Changes to a minibinder against a Brevibacillus HNH protein

An arginine on a proline-rich loop marks this site on the target, an HNH endonuclease signature motif containing protein from Brevibacillus. The site also includes a histidine next to a helical stretch bearing arginine, lysine, proline and alanine. All structures and outcomes here were computed, so every statement about binding is a prediction from a modelled interface, not a measurement.

Target sequence: MLNKKAVVYPAYEDEDSDLVMFEPDRADLPWVPANQREPRDPDVRDNFVNWYENEYGRPSFSWSNVDIHHIIPLAYRGDNGNDNLIPLPKNFHRKEVTPWWASYGKYVPSGDDY

Starting binder, 77 residues: MKKIYFYDLSDEEILELFQSGKINFEDLLDALMEKNEIHSDEALKKLIEFLKKNIEDKELIDLAVKYFELMKKVRNQ

Folding the sequences together gives this model.
């Protein structure tokens, strides 16, 4: 799946669990206003870490090296469920994943960039 | 009951959640954008200046600028 800048979805597989982040099944993910989103939960990271270690044991990576990412962002009607969360290396999250979603919305210059 | 969260927090409190590692950078950007209702260039400028005062990493600031500009357009369509 490509975003509006023709960048391929940055899929990821966590090797220490059976968690995966593949392109969404939906072809169209609607952006929604804040009042239609599941509220952000500041405890989601700690709750996910506890759940993860209960399900899979202690991972080979350090938690300080990962971001806990919503596979479908809350802005696109994602939720805080553990099945919508995945530990991503911080650089991958910040350099590949976040920019991908920032360009998933609407404003892409018409195909002049190719 | 688990309604929250960031509507009750100041921008500084949300930033502290990021700096302490409780939320990631994308969460920080989304939370600040939601709370501050970024609809205008003035609101965006104030938010960017807030981040510049508190985040030294220029690559993160550049990402924030790009992120907010794109999301402002999505919100206004």
């Amino acid at each position: 799946m490509l975003n509006k800048k023709a960048v391929v979805y940055p899929a990821y597989e966590d090797e220490d669990s059976d968690l995966v982040m593949f392109e969404p099944d939906r072809a169209d993910l609607p952006w929604v206003p804040a009042n239609q989103r599941e509220p952000r939960d500041p405890d989601v990271r700690d709750n996910f870490v506890n759940w993860y270690e209960n399900e899979y044991g202690r991972p080979s990576f350090s938690w300080s090296n990962v971001d806990i990412h919503h596979i479908i962002p809350l802005a696109y009607r994602g939720d805080n469920g553990n099945d919508n969360l995945i530990p991503l290396p911080k650089n991958f999250h910040r350099k590949e994943v976040t920019p991908w979603w920032a360009s998933y919305g609407k404003y892409v210059p018409s195909g002049d960039d190719y | 009951m688990k309604k929250i969260y960031f509507y009750d927090l100041s921008d500084e409190e949300i930033l502290e959640l990021f700096q302490s590692g409780k939320i990631n950078f994308e969460d920080l950007l989304d939370a600040l954008m939601e709370k501050n209702e970024i609809h205008s260039d003035e609101a965006l400028k104030k938010l960017i200046e807030f981040l510049k005062k508190n985040i030294e990493d220029k690559e993160l600031i550049d990402l924030a600028v790009k992120y907010f500009e794109l999301m402002k357009k999505v919100r206004n369509q």

At the start, the binder's N-terminal loop lay along target P39 to P42, its helix 2 offered acids to target R37 and R40, and its helix 4 rested on target R94, T98, P99 and A102. Each candidate was built on, and compared with, the best design so far, called the template.

Candidate 1. The binder changes were Y7F, L60E and L70V. Loop residue Y7 had no steady contact, while in helix 4, L60 packed on target R94 and L70 on target A102. The candidate ranked far lower and was dropped. It had no reliable pose to inspect. Replacing two packing leucines may have been costly, but no change was isolated.

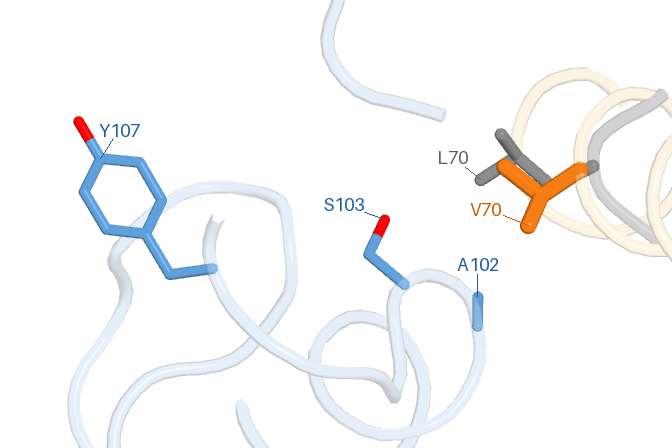
L70V near target A102, S103 and Y107, with the old side chain gray, the new one orange and target residues blue. Each close-up shows one of several predicted models, with close polar atoms joined by dashes; the text counts only contacts that most of the models share.

Candidate 2. I4F altered a binder loop residue that grazed target P42, and K73E a helix 4 residue without a steady partner. The modelled interaction got stronger, and this became the template. F4 packed on target R40 and P42 and formed a backbone hydrogen bond with that arginine, while E73 made a salt bridge with target K5. The pose shifted, engaging binder M1 and K3 but releasing target R45 and D46. Either the broader ring or the complementary charge could have helped.

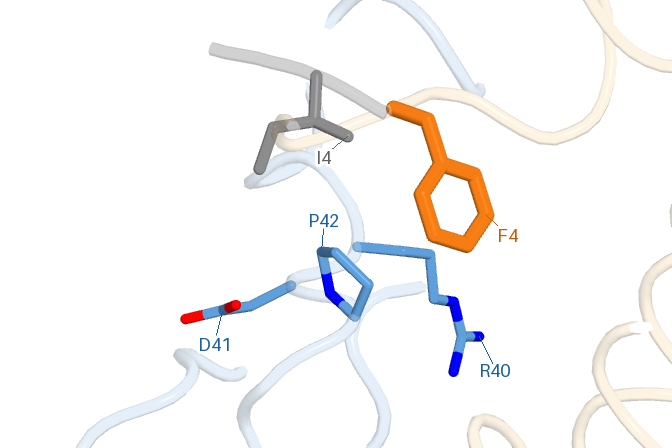
I4F beside target R40, D41 and P42.

Candidate 3. N36Y changed a position in binder helix 2 with no lasting target contact. It gave a predicted gain and was carried forward. The tyrosine found no partner either. Binder D30 recovered a salt bridge with target R40, and binder L63 left target R94, so any benefit was probably indirect.

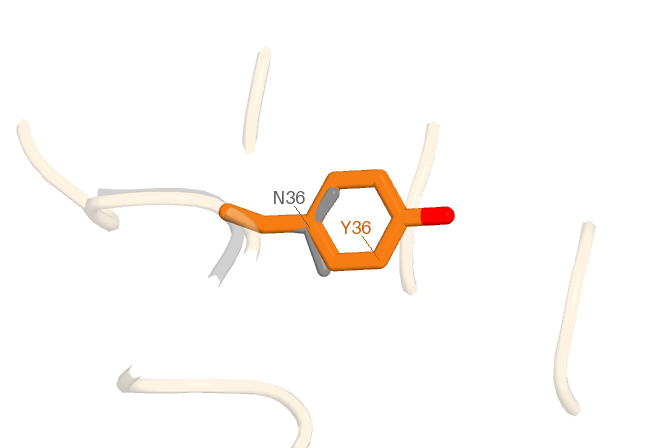
N36Y, with no target residue close enough to draw.

Candidate 4. K2V replaced a binder loop lysine that brushed target P42, and F25R a helix 2 ring that packed on target R94. This was expected to be a much weaker binder and was discarded. The pose was different, and neither new residue held a contact. A positive charge facing the target's arginine was a plausible cause, though untested alone.

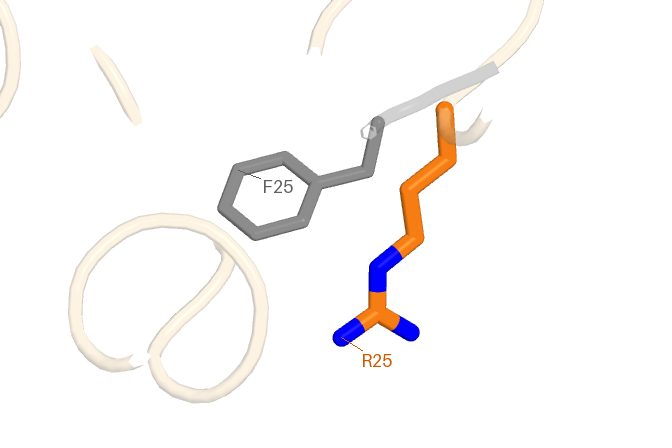
F25R, with the old binder laid onto the new pose and no target residue close enough to draw.

Candidate 5. M71R changed a residue in binder helix 4 that rested on target A102. The candidate ranked higher and took over as template. The arginine kept that contact, binder L63 returned to target R94, and binder L70 reached target K5. Its long stem could pack much as methionine did, and the helix may have seated better.

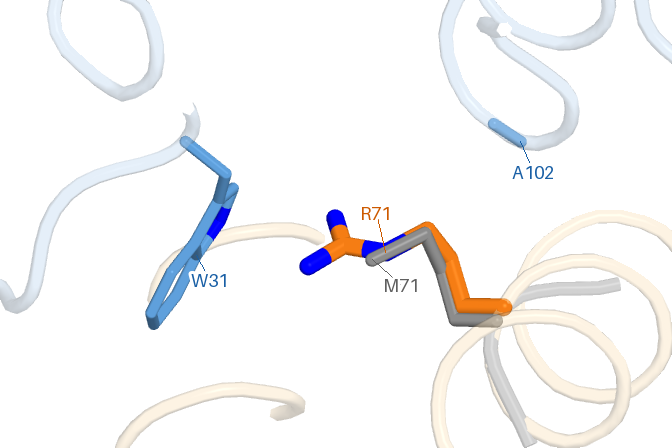
M71R near target W31 and A102.

Candidate 6. N24Y, E34L and L70F came together. Binder loop residue N24 packed on target D67 and H93 and hydrogen-bonded to the target's I68 backbone. In helix 2, E34 paired with target R37, and in helix 4, L70 touched target K5, P99 and A102. A large predicted loss followed, and the template stood. Y24 kept the backbone bond and reached target R45 but left H93. L34 traded its salt bridge for packing on target W31 and Y114, while F70 kept the leucine's partners. Binder E26 lost its packing on target H93 and its bond to T98, so disrupted polar contacts may have outweighed the added bulk.

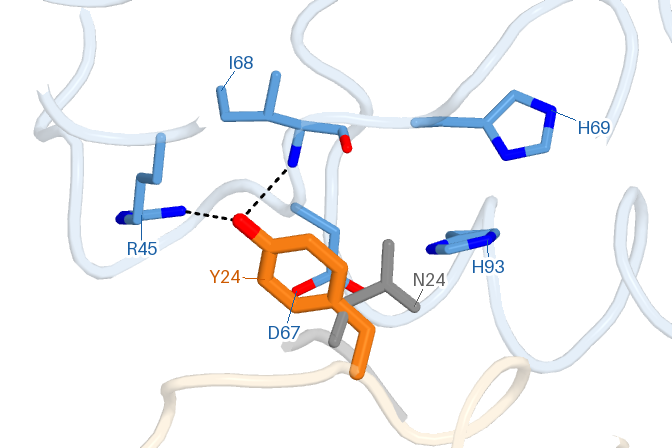
N24Y among target R45, D67, I68, H69 and H93.

Candidate 7. The binder changes were Y5W and F18L. Loop residue Y5 packed on target A34 and P39 and hydrogen-bonded to the target's R37 backbone; F18, in helix 1, only skimmed target R94. The modelled interaction got weaker, and neither change was kept. W5 spread over more of the target, including N35 and E38, but lacked the hydrogen bond, and L18 had no steady contact. Wider packing may not have repaid the lost bond.

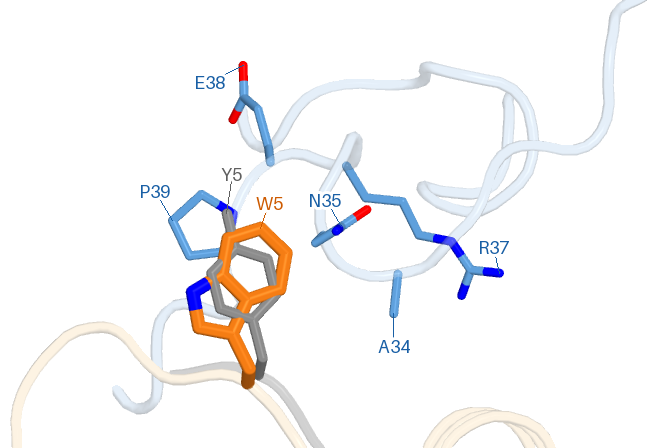
Y5W against target A34, N35, R37, E38 and P39.

Candidate 8. L70S altered the binder's helix 4 leucine lying on target K5, P99 and A102. The candidate ranked far lower and was set aside. Serine hydrogen-bonded to the target's A102 backbone but touched neither K5 nor P99. The pose shifted, and binder M1 and K3 lost their packing on the target loop. This single change suggested that a small polar group could not replace leucine's nonpolar fit.

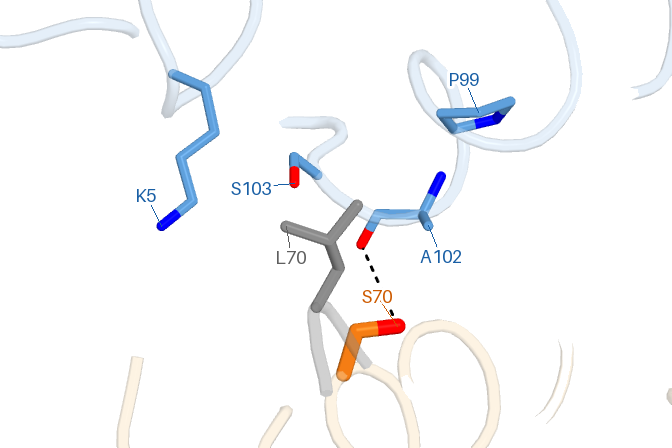
L70S near target K5, P99, A102 and S103.

Candidate 9. K3E reversed the charge of a binder loop residue that packed on target P39 and D41. The result was a predicted loss, leaving the template in place. Glutamate stayed on the proline but left the aspartate, probably because the two acids repelled each other.

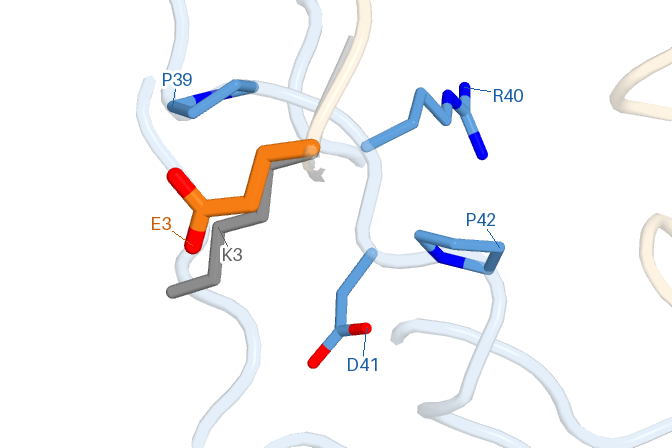
K3E beside target P39, R40, D41 and P42.

Candidate 10. L60H replaced the binder's helix 4 leucine on target R94. Predicted binding was far weaker, and the change was dropped. Histidine still touched the arginine, but binder F25 no longer did, and binder E59 lost its salt bridge with target K95. The polar ring probably fitted poorly in the nonpolar cluster around the arginine's stem.

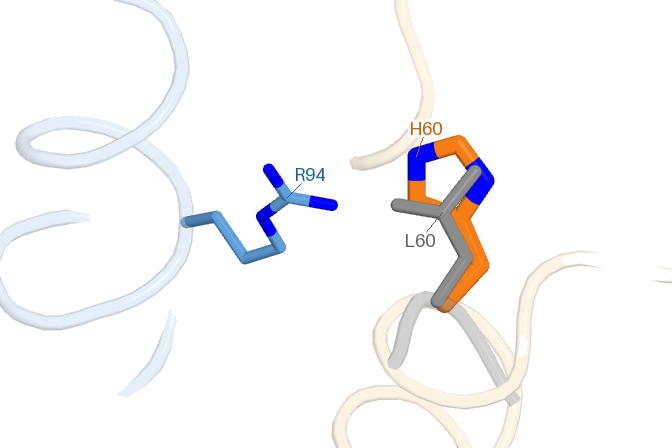
L60H against target R94.

Candidate 11. The binder received D30E, E37G and R75Q. D30, in helix 2, paired with target R37 and R40; loop residue E37 had no steady contact; R75, in helix 4, grazed target W31. This was expected to be a stronger binder and became the template. E30 kept only the R40 bridge but packed on target W31, as did binder M33, and binder E34 hydrogen-bonded to that tryptophan. Q75 packed on target K106 and Y107 and bonded to the latter's backbone, while G37 lightly touched target Y107 and D113. Together they appeared to draw in the target's C-terminal loop, though their separate shares were unknown.

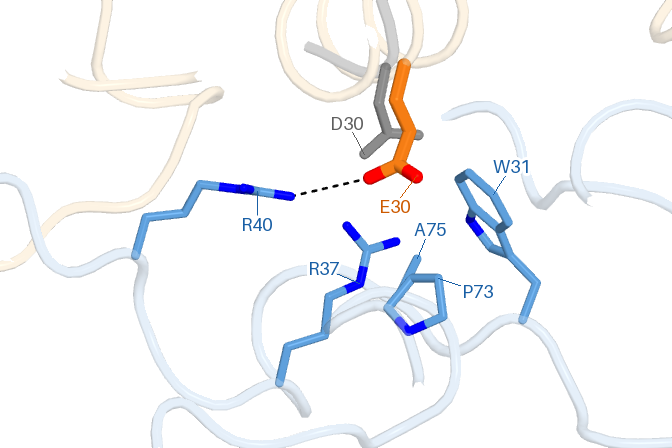
D30E among target W31, R37, R40, P73 and A75.

Candidate 12. Y5R and L70A changed the binder loop tyrosine on target A34, R37 and P39, and the helix 4 leucine on target K5, P99 and A102. The modelled interaction got much weaker, so the template was retained. R5 hydrogen-bonded to the backbone of target A34 and R37, but A70 reached only A102, and binder E30 lost target R40. The shrunken contact at binder position 70 echoed the serine result, although the arginine may also have hurt.

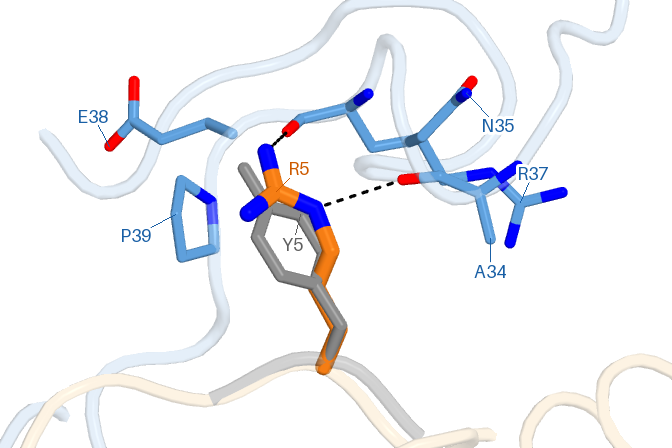
Y5R beside target A34, N35, R37, E38 and P39.

Candidate 13. G37E was combined with R71Y. Binder loop residue G37 lay lightly against target Y107 and D113. By now R71, in helix 4, packed on target A102 and hydrogen-bonded to target Y76 and the G105 backbone. The pair ranked lower and was not kept. E37 had no steady partner, Y71 merely brushed target A102 and K106, and binder E30 and M33 left target W31. Losing either arginine's bonds or glycine's flexibility could have explained this.

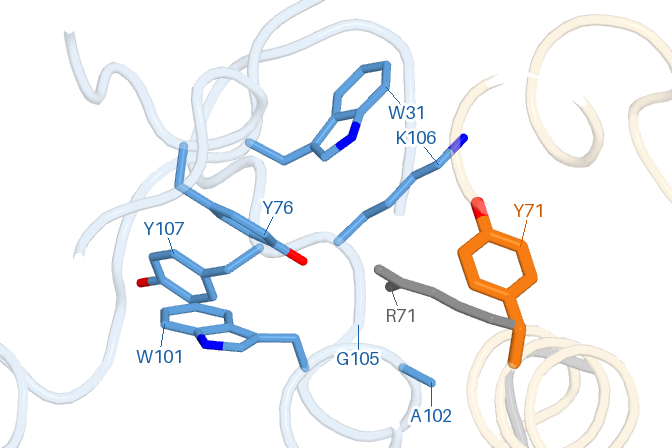
R71Y among target W31, Y76, W101, A102, G105, K106 and Y107.

Candidate 14. E34K reversed a charge in binder helix 2, where the glutamate had a salt bridge with target R37, a hydrogen bond to target W31 and backbone bonds with target S110. The change brought a predicted loss and was discarded. Lysine packed only on target Y114, and binder E30 and M33 again left W31. The acid had probably tied these target segments together.

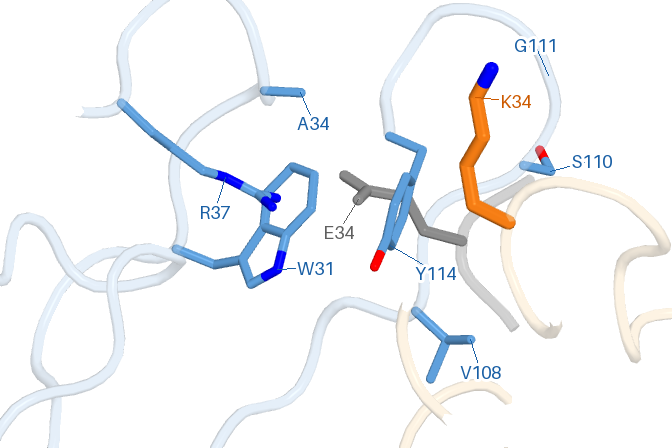
E34K near target W31, A34, R37, V108, S110, G111 and Y114.

Candidate 15. K66R changed a lysine in binder helix 4 that packed on target P99. The ranking was essentially unchanged, and the template stayed. Arginine kept the proline contact and added a hydrogen bond to the target's K95 backbone, while binder E34 lost a backbone bond with target S110. Either long basic side chain seemed adequate here.

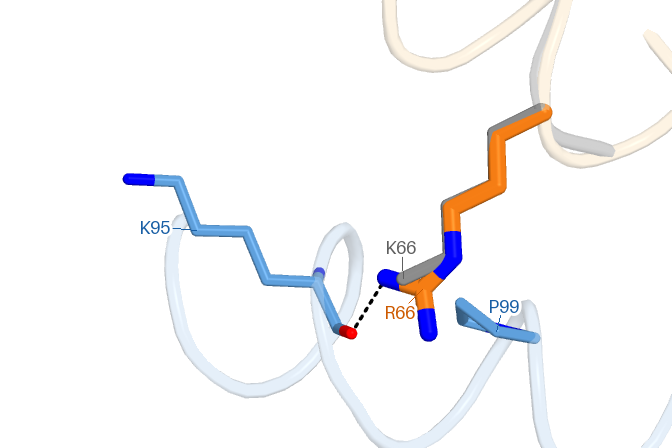
K66R beside target K95 and P99.

Candidate 16. The changes were G21E, G37K and L63W. Of the binder's two loop glycines, G21 grazed target R45 and G37 grazed target Y107 and D113; L63, in helix 4, packed on target R94 and K95. The candidate was expected to be a weaker binder and was dropped. E21 formed salt bridges with target R45 and K90, but K37 only brushed target G111 and D112, and W63 lost R94. Binder E30 and M33 left target W31, and binder E34 lost its bond to it. Those losses may have outweighed the new bridges.

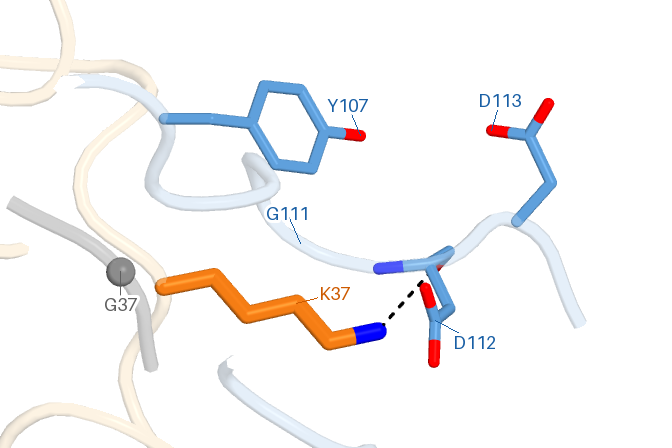
G37K near target Y107, G111, D112 and D113.

The best design was candidate 11, carrying I4F, D30E, N36Y, E37G, M71R, K73E and R75Q. It ranked far higher than the start, with a confidently predicted interface.

Final binder: MKKFYFYDLSDEEILELFQSGKINFEDLLEALMEKYGIHSDEALKKLIEFLKKNIEDKELIDLAVKYFELRKEVQNQ

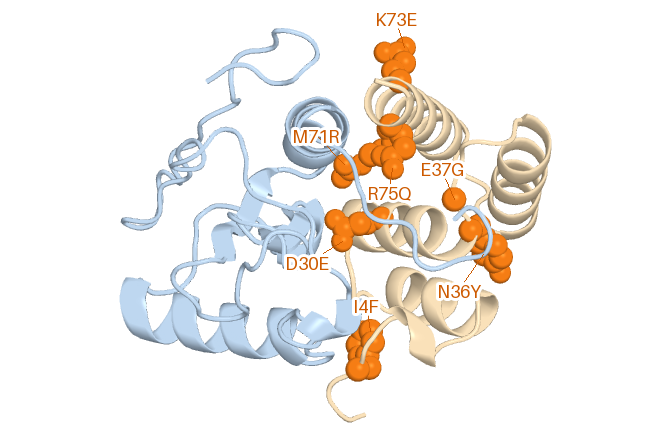
The final complex, with the target pale blue, the binder pale orange and side chains that differ from the start as orange spheres.

The predictions favored leucine at binder position 60, on target R94, and at 70, across target K5, P99 and A102. They favored acids in binder helix 2: E34 at target R37 and W31, with D27 and E30 at target R40. Binder N24 and E26 supplied hydrogen bonds around target I68, H93 and T98. Along the target's proline-rich loop, the preferred binder residues were lysine at 3 and, less certainly, aromatics at 4 and 5. Arginine at binder 71 and tyrosine at 36 each ranked higher alone, the latter for unclear reasons. Binder F25, G37, E73 and Q75 belonged to the favored design but were never varied singly.

The predictions argued against a small side chain at binder 70, a polar one at 60, an acid facing target D41 and a base facing target R37. They also suggested that new hydrogen bonds or salt bridges were a poor trade when they came at the cost of established packing.